The target is a bacterial DUF4313 domain-containing protein, possibly one domain of a longer chain, and the binder is a 116-residue nanobody.

Target sequence: MKTYDFKGTEVSLNFTSYRNNGALAVEMNTVPDDDSYAVITVNLNSPLQNDTMAFVDENNLPGIGAWLKKHRIAKPLGFIQRSGFCSYELYSFLRHE

Starting nanobody: QVQLVESGGGLVQPGGRLRLSCAASGFTFSTRLMQWYRQSPGTERELVAAIYVLSGKTDYGDSVKGRFTISRDNAKTTVYLEMNSLKPEDTATYYCSATRLDDQYWGRGTQVTVSS

Structure prediction before any mutation:
């Protein structure tokens, strides 16, 4: 199990999917307790080109985009979508090979 | 099990104030967003205010910006809506909502009536 440091907390990532449309969901869990800490992604219910793409919740997790890039977990795609009061950027999530 | 219970509604004169509370149980840090909505007779449900659970970021609808304040008690899973300078147009049933992953949870609502 690969672990990371997020703002001083040791975390792991759970790659799963949203129940309603199968879109990529990425949950951040604490280590070693495996308690849900946060959900990195946001389901905007927009059709996406593939299952590696997801909008990222910078509004709830300031700095998450830079963190994802630093750890080579995801890359920003530059596409932004508004939902509710906020805007969200689309990322492509990278599986290590 | 997630449960939301609103309180603090009532009858108030124009220009008055009220504080609504939403007591939540069964929530964790994985809940990303808590919101207040309102609905007046003959209208669609309107998003009034939102608070992001981890960042504390807040947002408001244009009709209430500057008059309403959403906040959260970090020691308890309680969300508040402080409503100042109330107008007859604010008369509505106010609902608390919480979002976790796909699931959106709703309270039963509390009535706010602003009348002379």

The site combines strand residues of the target, including Tyr18, Glu27, Tyr37, Val39 and Cys86, with loops carrying Arg19, Ser36, Asn59 to Pro62, and Phe85. Numbering is sequential along each chain and follows no antibody scheme. All structures and binding outcomes here are computed, and none is measured at the bench.

## Mutant 1: S55R, D102T, D103E

The binder's Ser55, in CDR2, hydrogen-bonds to the target's Asn59 and Asn60 and touches Pro62. In CDR3, Asp102 contacts the target's Tyr18, Arg19 and Asn43, and Asp103 forms a salt bridge with Arg19. Together the mutations are predicted to destabilize the complex severely. No reliable binding geometry emerges, and the loss cannot be assigned to one change.

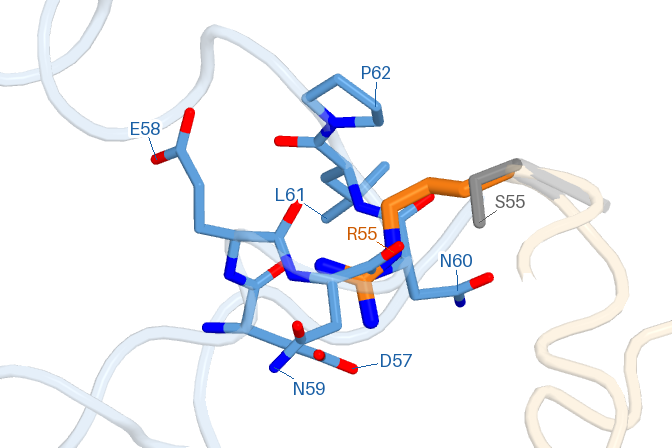
S55R overlaid on the earlier pose near target Asp57 to Pro62, with the old side chain gray, the new one orange and target residues blue. Throughout, dashed lines are the polar contacts of just the one model drawn; a bond that most other predictions lack is treated as absent in the text.

## Mutant 2: R32I, K57T, D103Q

The binder's Arg32, in CDR1, rests against target Val42. Lys57, in CDR2, hydrogen-bonds to target Asn59, and Asp103 pairs with target Arg19. The mutant comes out far behind the starting design in the prediction. Its placement is uncertain, and any of the three lost charges could matter.

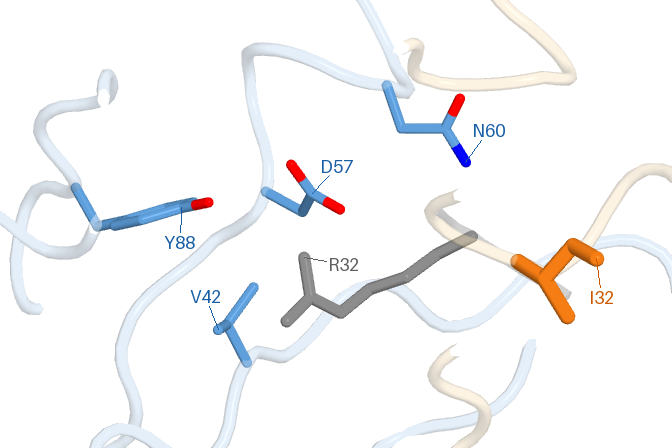
R32I with target Val42, Asp57, Asn60 and Tyr88.

## Mutant 3: F29T, R32Y, D103I

The binder's Phe29, in CDR1, grazes target Ser36, while Arg32 meets Val42 and Asp103 meets Arg19. A large destabilization is predicted, again without a trustworthy pose. Every mutant so far replaces Asp103, which casts suspicion on losing that residue, but none isolates it.

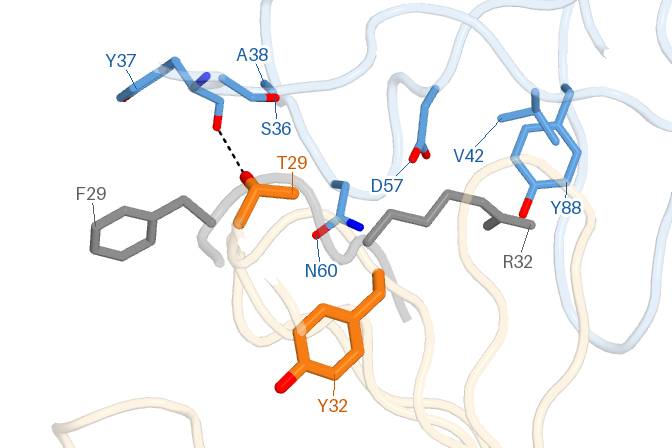
R32Y and F29T with target residues including Ser36, Tyr37 and Val42.

## Mutant 4: T31I, Y52W, V53P

The binder's Thr31, in CDR1, has no steady contact. In CDR2, Tyr52 lies against target Asn59, Asn60 and Cys86 and hydrogen-bonds to Tyr88, while the Val53 backbone bonds to Asn60. The combination is predicted to stabilize the complex and becomes the best design so far.

Ile31 brushes target Ser36 and Tyr37, Trp52 keeps the old packing without the Tyr88 bond, and Pro53 leans on Asn60. The binder's Leu54 gains Tyr37 and its Arg100 gains Ser36 and Val39, while the Arg32–Val42 contact and Leu54's packing against Asn60 disappear. A broader ring and a stiffer loop may seat CDR2 better, though the credit cannot be divided.

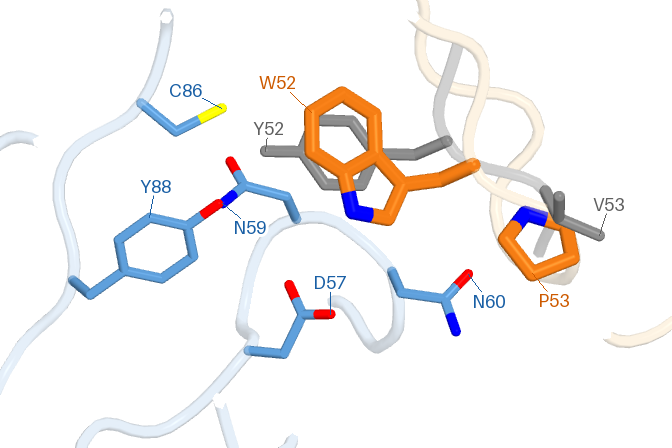
Y52W and V53P with target Asn59, Asn60, Cys86 and Tyr88.

## Mutant 5: P53H

The binder's new Pro53 sits against target Asn60. Histidine here comes out behind in the prediction. His53 makes a backbone hydrogen bond to Asn60, and the binder's Ser30 reaches target Ser36 and Tyr37. However, the Leu54–Tyr37 contact, the Arg100–Ser36 bond and a Ser55 backbone bond to Asn60 are lost, suggesting that proline positions its neighbors.

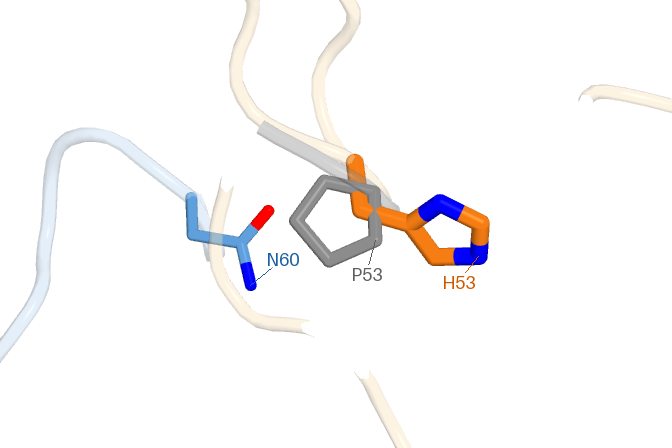
P53H beside target Asn60.

## Mutant 6: L101M

The binder's Leu101, in CDR3, nestles against target Tyr18, Glu27 and Val39. Methionine is predicted to stabilize the complex and is carried forward. Met101 touches the same residues, so the contacts alone do not explain the gain. Its flexible, unbranched chain may fit the strand surface more closely.

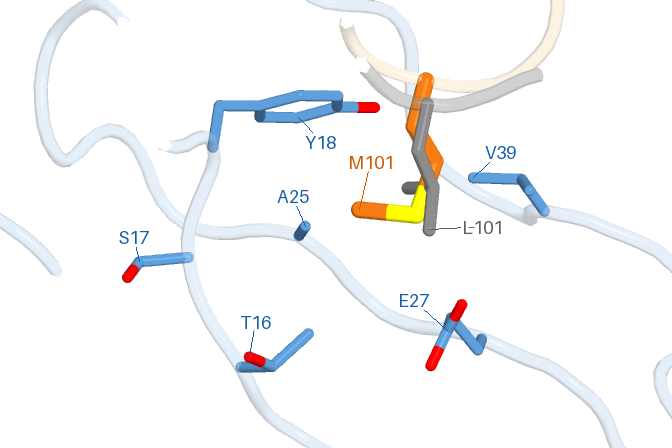
L101M with target Tyr18, Ala25, Glu27 and Val39.

## Mutant 7: I31M

The binder's Ile31 only skims target Ser36 and Tyr37. With methionine, the design falls behind in the prediction, so isoleucine stays. Met31 actually makes fuller contact with both residues. More contact is evidently not enough, and the reason for the loss is unclear.

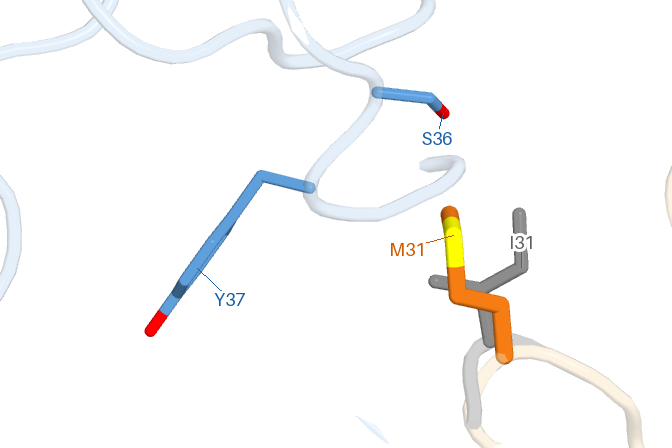
I31M with target Ser36 and Tyr37.

## Mutant 8: P53L

Leucine replaces the binder's Pro53, which rests on target Asn60. The change is predicted to destabilize the complex strongly. Leu53 hardly reaches Asn60, Leu54 slides from target Tyr37 to Ala38, and Arg100 loses its links to target Glu27 and Ser36. New bonds from the binder's Ser30 to Ser36 and Arg32 to target Asp57 apparently cannot offset a shift that extends into CDR3.

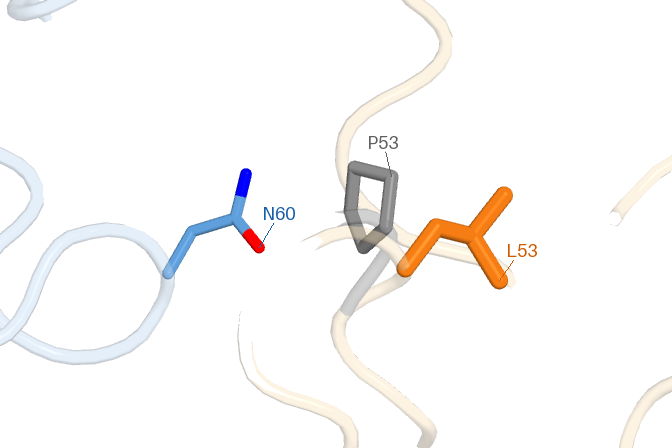
P53L beside target Asn60.

## Mutant 9: R100P

The binder's Arg100 forms a salt bridge with target Glu27, hydrogen-bonds to Ser36 and lies against Val39. Proline comes out far behind in the prediction, with no dependable placement on the target. It removes the charge and the long reach while constraining the CDR3 backbone, and either effect could be responsible.

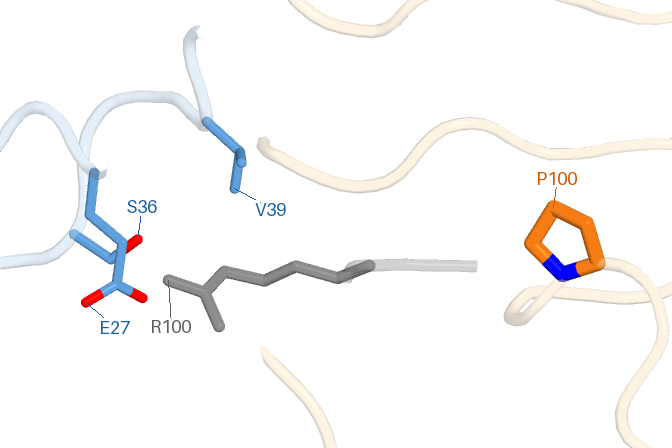
R100P overlaid on the earlier pose, with target Glu27, Ser36 and Val39.

## Mutant 10: D102T

The binder's Asp102 contacts target Tyr18 and Arg19 and hydrogen-bonds to the Arg19 backbone. Threonine alone is predicted to destabilize the complex greatly, leaving the pose unresolved. A carboxylate probably suits this backbone donor and nearby positive charge better than a neutral, branched side chain. The same mutation may have contributed to mutant 1's result.

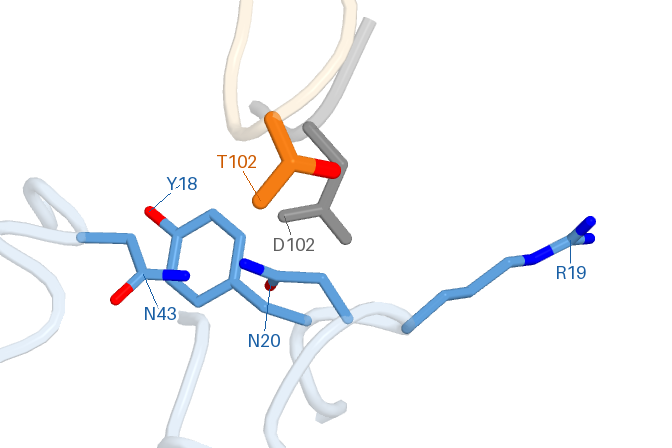
D102T with target Tyr18, Arg19, Asn20 and Asn43.

## Mutant 11: L54Q

The binder's Leu54 touches target Tyr37 and bonds through its backbone to Asn60. Glutamine comes out about level in the prediction and is not kept. Gln54 retains those interactions, adds a hydrogen bond to the Tyr37 backbone and packs against Asn60 and Leu61. The cost of stripping water from its amide may cancel these gains.

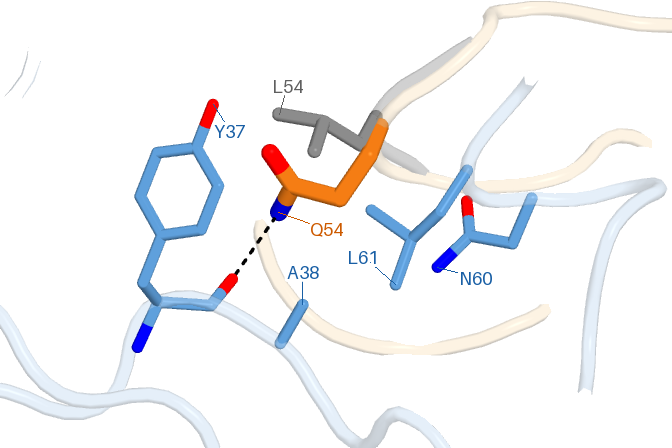
L54Q with target Tyr37, Ala38, Asn60 and Leu61.

## Mutant 12: P53A

Alanine takes the place of the binder's Pro53, next to target Asn60. The predicted result is a large destabilization. Ala53 bonds to Asn60 through its backbone, and the binder's Ser30, Arg32 and Leu54 pick up contacts, but the same interactions vanish as with histidine. Since small and large replacements both lose ground, proline's backbone constraint probably matters more than its size.

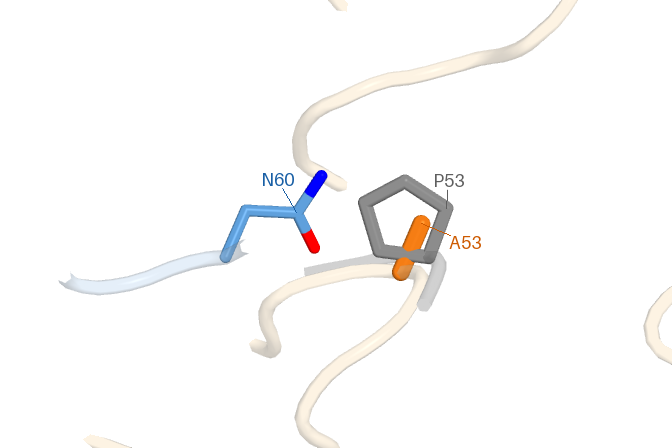
P53A beside target Asn60.

## Mutant 13: R32Y, L54V, T99K

The binder's Arg32 and its CDR3 residue Thr99 have no steady target contact at this stage, while Leu54 meets target Tyr37 and Asn60. The trio comes out ahead in the prediction, and all three mutations join the best design so far.

Val54 keeps the backbone bond and fits against target Tyr37, Asn60 and Leu61. Tyr32 and Lys99 make no lasting contact. Valine may fill this spot without glutamine's polar cost, but the other two could equally act by shaping the loops.

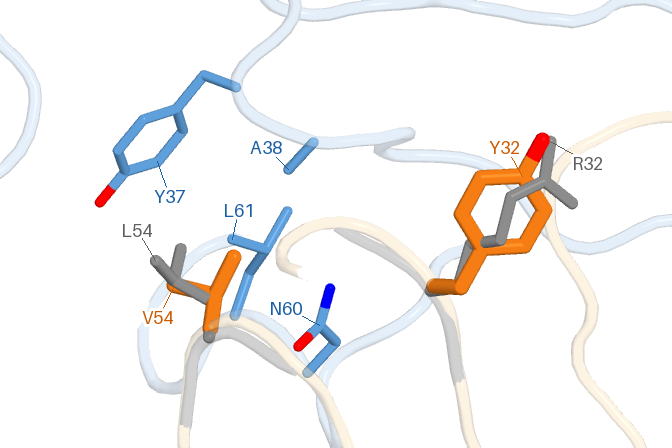
L54V and R32Y with target Tyr37, Ala38, Asn60 and Leu61.

## Mutant 14: K57L

The binder's Lys57 now simply lies against target Asn59. Leucine leaves predicted stability essentially unchanged, and lysine stays. Leu57 makes the same contact, suggesting that the charge contributes little here.

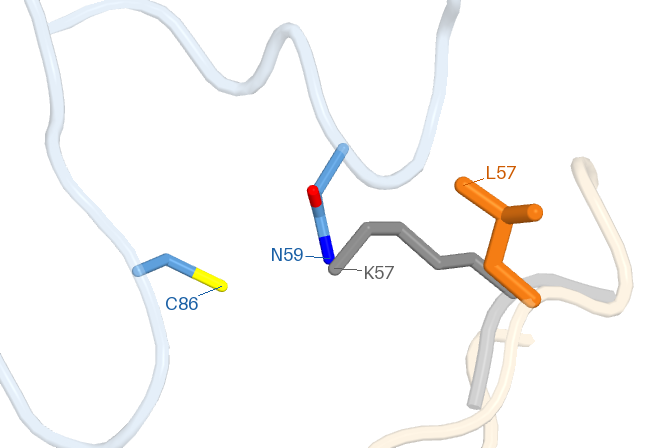
K57L with target Asn59 and Cys86.

## Mutant 15: S55Q

The binder's Ser55 hydrogen-bonds to the backbone of target Asn59, bonds through its own backbone to Asn60, and sits against Asn60 and Pro62. Glutamine puts the design far behind in the prediction. Only the Pro62 contact survives. A longer side chain probably keeps the two backbones apart, which may also apply to arginine in mutant 1.

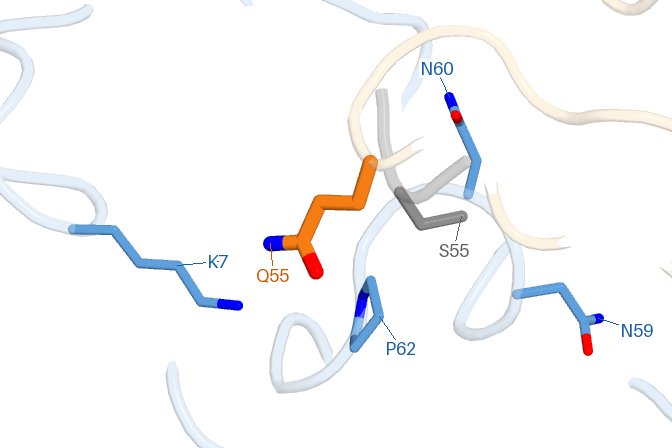
S55Q with target Lys7, Asn59, Asn60 and Pro62.

## Mutant 16: D59G

The binder's Asp59, at the end of CDR2, presses against target Phe85. Glycine is predicted to stabilize the complex and is kept. Gly59 makes only glancing contact with the ring. The gain plausibly comes from removing a carboxylate from a nonpolar surface, or from giving Phe85 room.

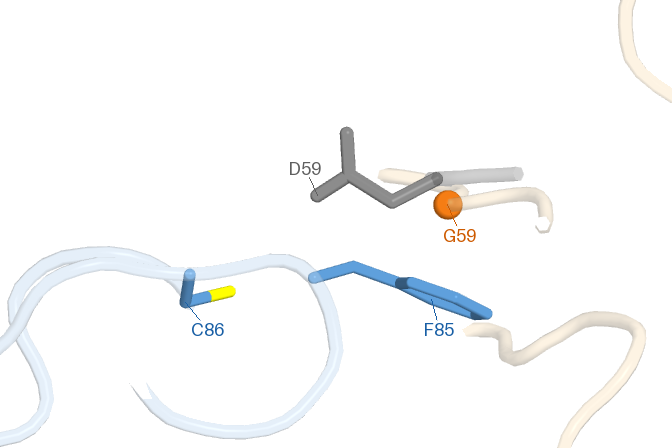
D59G with target Phe85 and Cys86.

## The resulting design

Mutant 16 is the best overall, carrying T31I, R32Y, Y52W, V53P, L54V, D59G, T99K and L101M. It comes out far ahead of the starting design in the prediction, and its interface is modelled with confidence.

Final sequence: QVQLVESGGGLVQPGGRLRLSCAASGFTFSIYLMQWYRQSPGTERELVAAIWPVSGKTGYGDSVKGRFTISRDNAKTTVYLEMNSLKPEDTATYYCSAKRMDDQYWGRGTQVTVSS

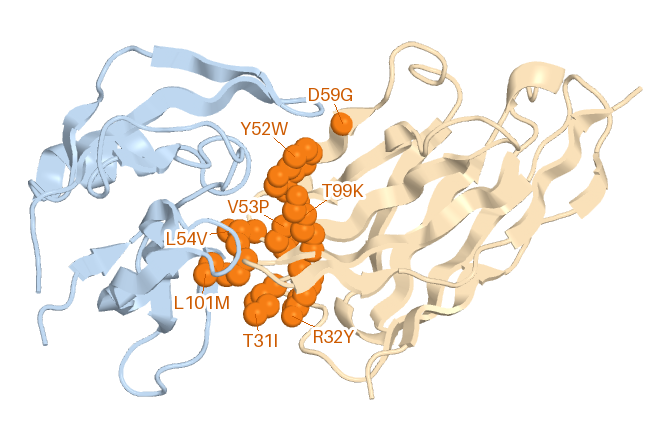
The final complex, with the target pale blue, the binder pale orange and the mutated side chains as orange spheres.

## What the predictions favor

Against the target's Asn59 to Pro62 loop, the predictions favor a constrained CDR2 that makes backbone hydrogen bonds, with proline at binder position 53 and a small serine at 55. Trp52 and Val54 fit on either side of the proline, though neither is tested alone. Around target Phe85, they favor the binder's nonpolar Leu47, Ala50 and Trp52, with glycine over aspartate at 59.

In CDR3, the favored pattern is Arg100 for target Glu27 and Ser36, flexible Met101 over Tyr18, Ala25 and Val39, and Asp102 at the Arg19 backbone. Keeping Asp103 is prudent, although its own contribution is unresolved.

The changes to avoid in the binder are replacing Pro53, lengthening Ser55, and introducing Pro100, Thr102 or Met31. Positions 54 and 57 are more tolerant, and added contacts alone do not guarantee better predicted binding.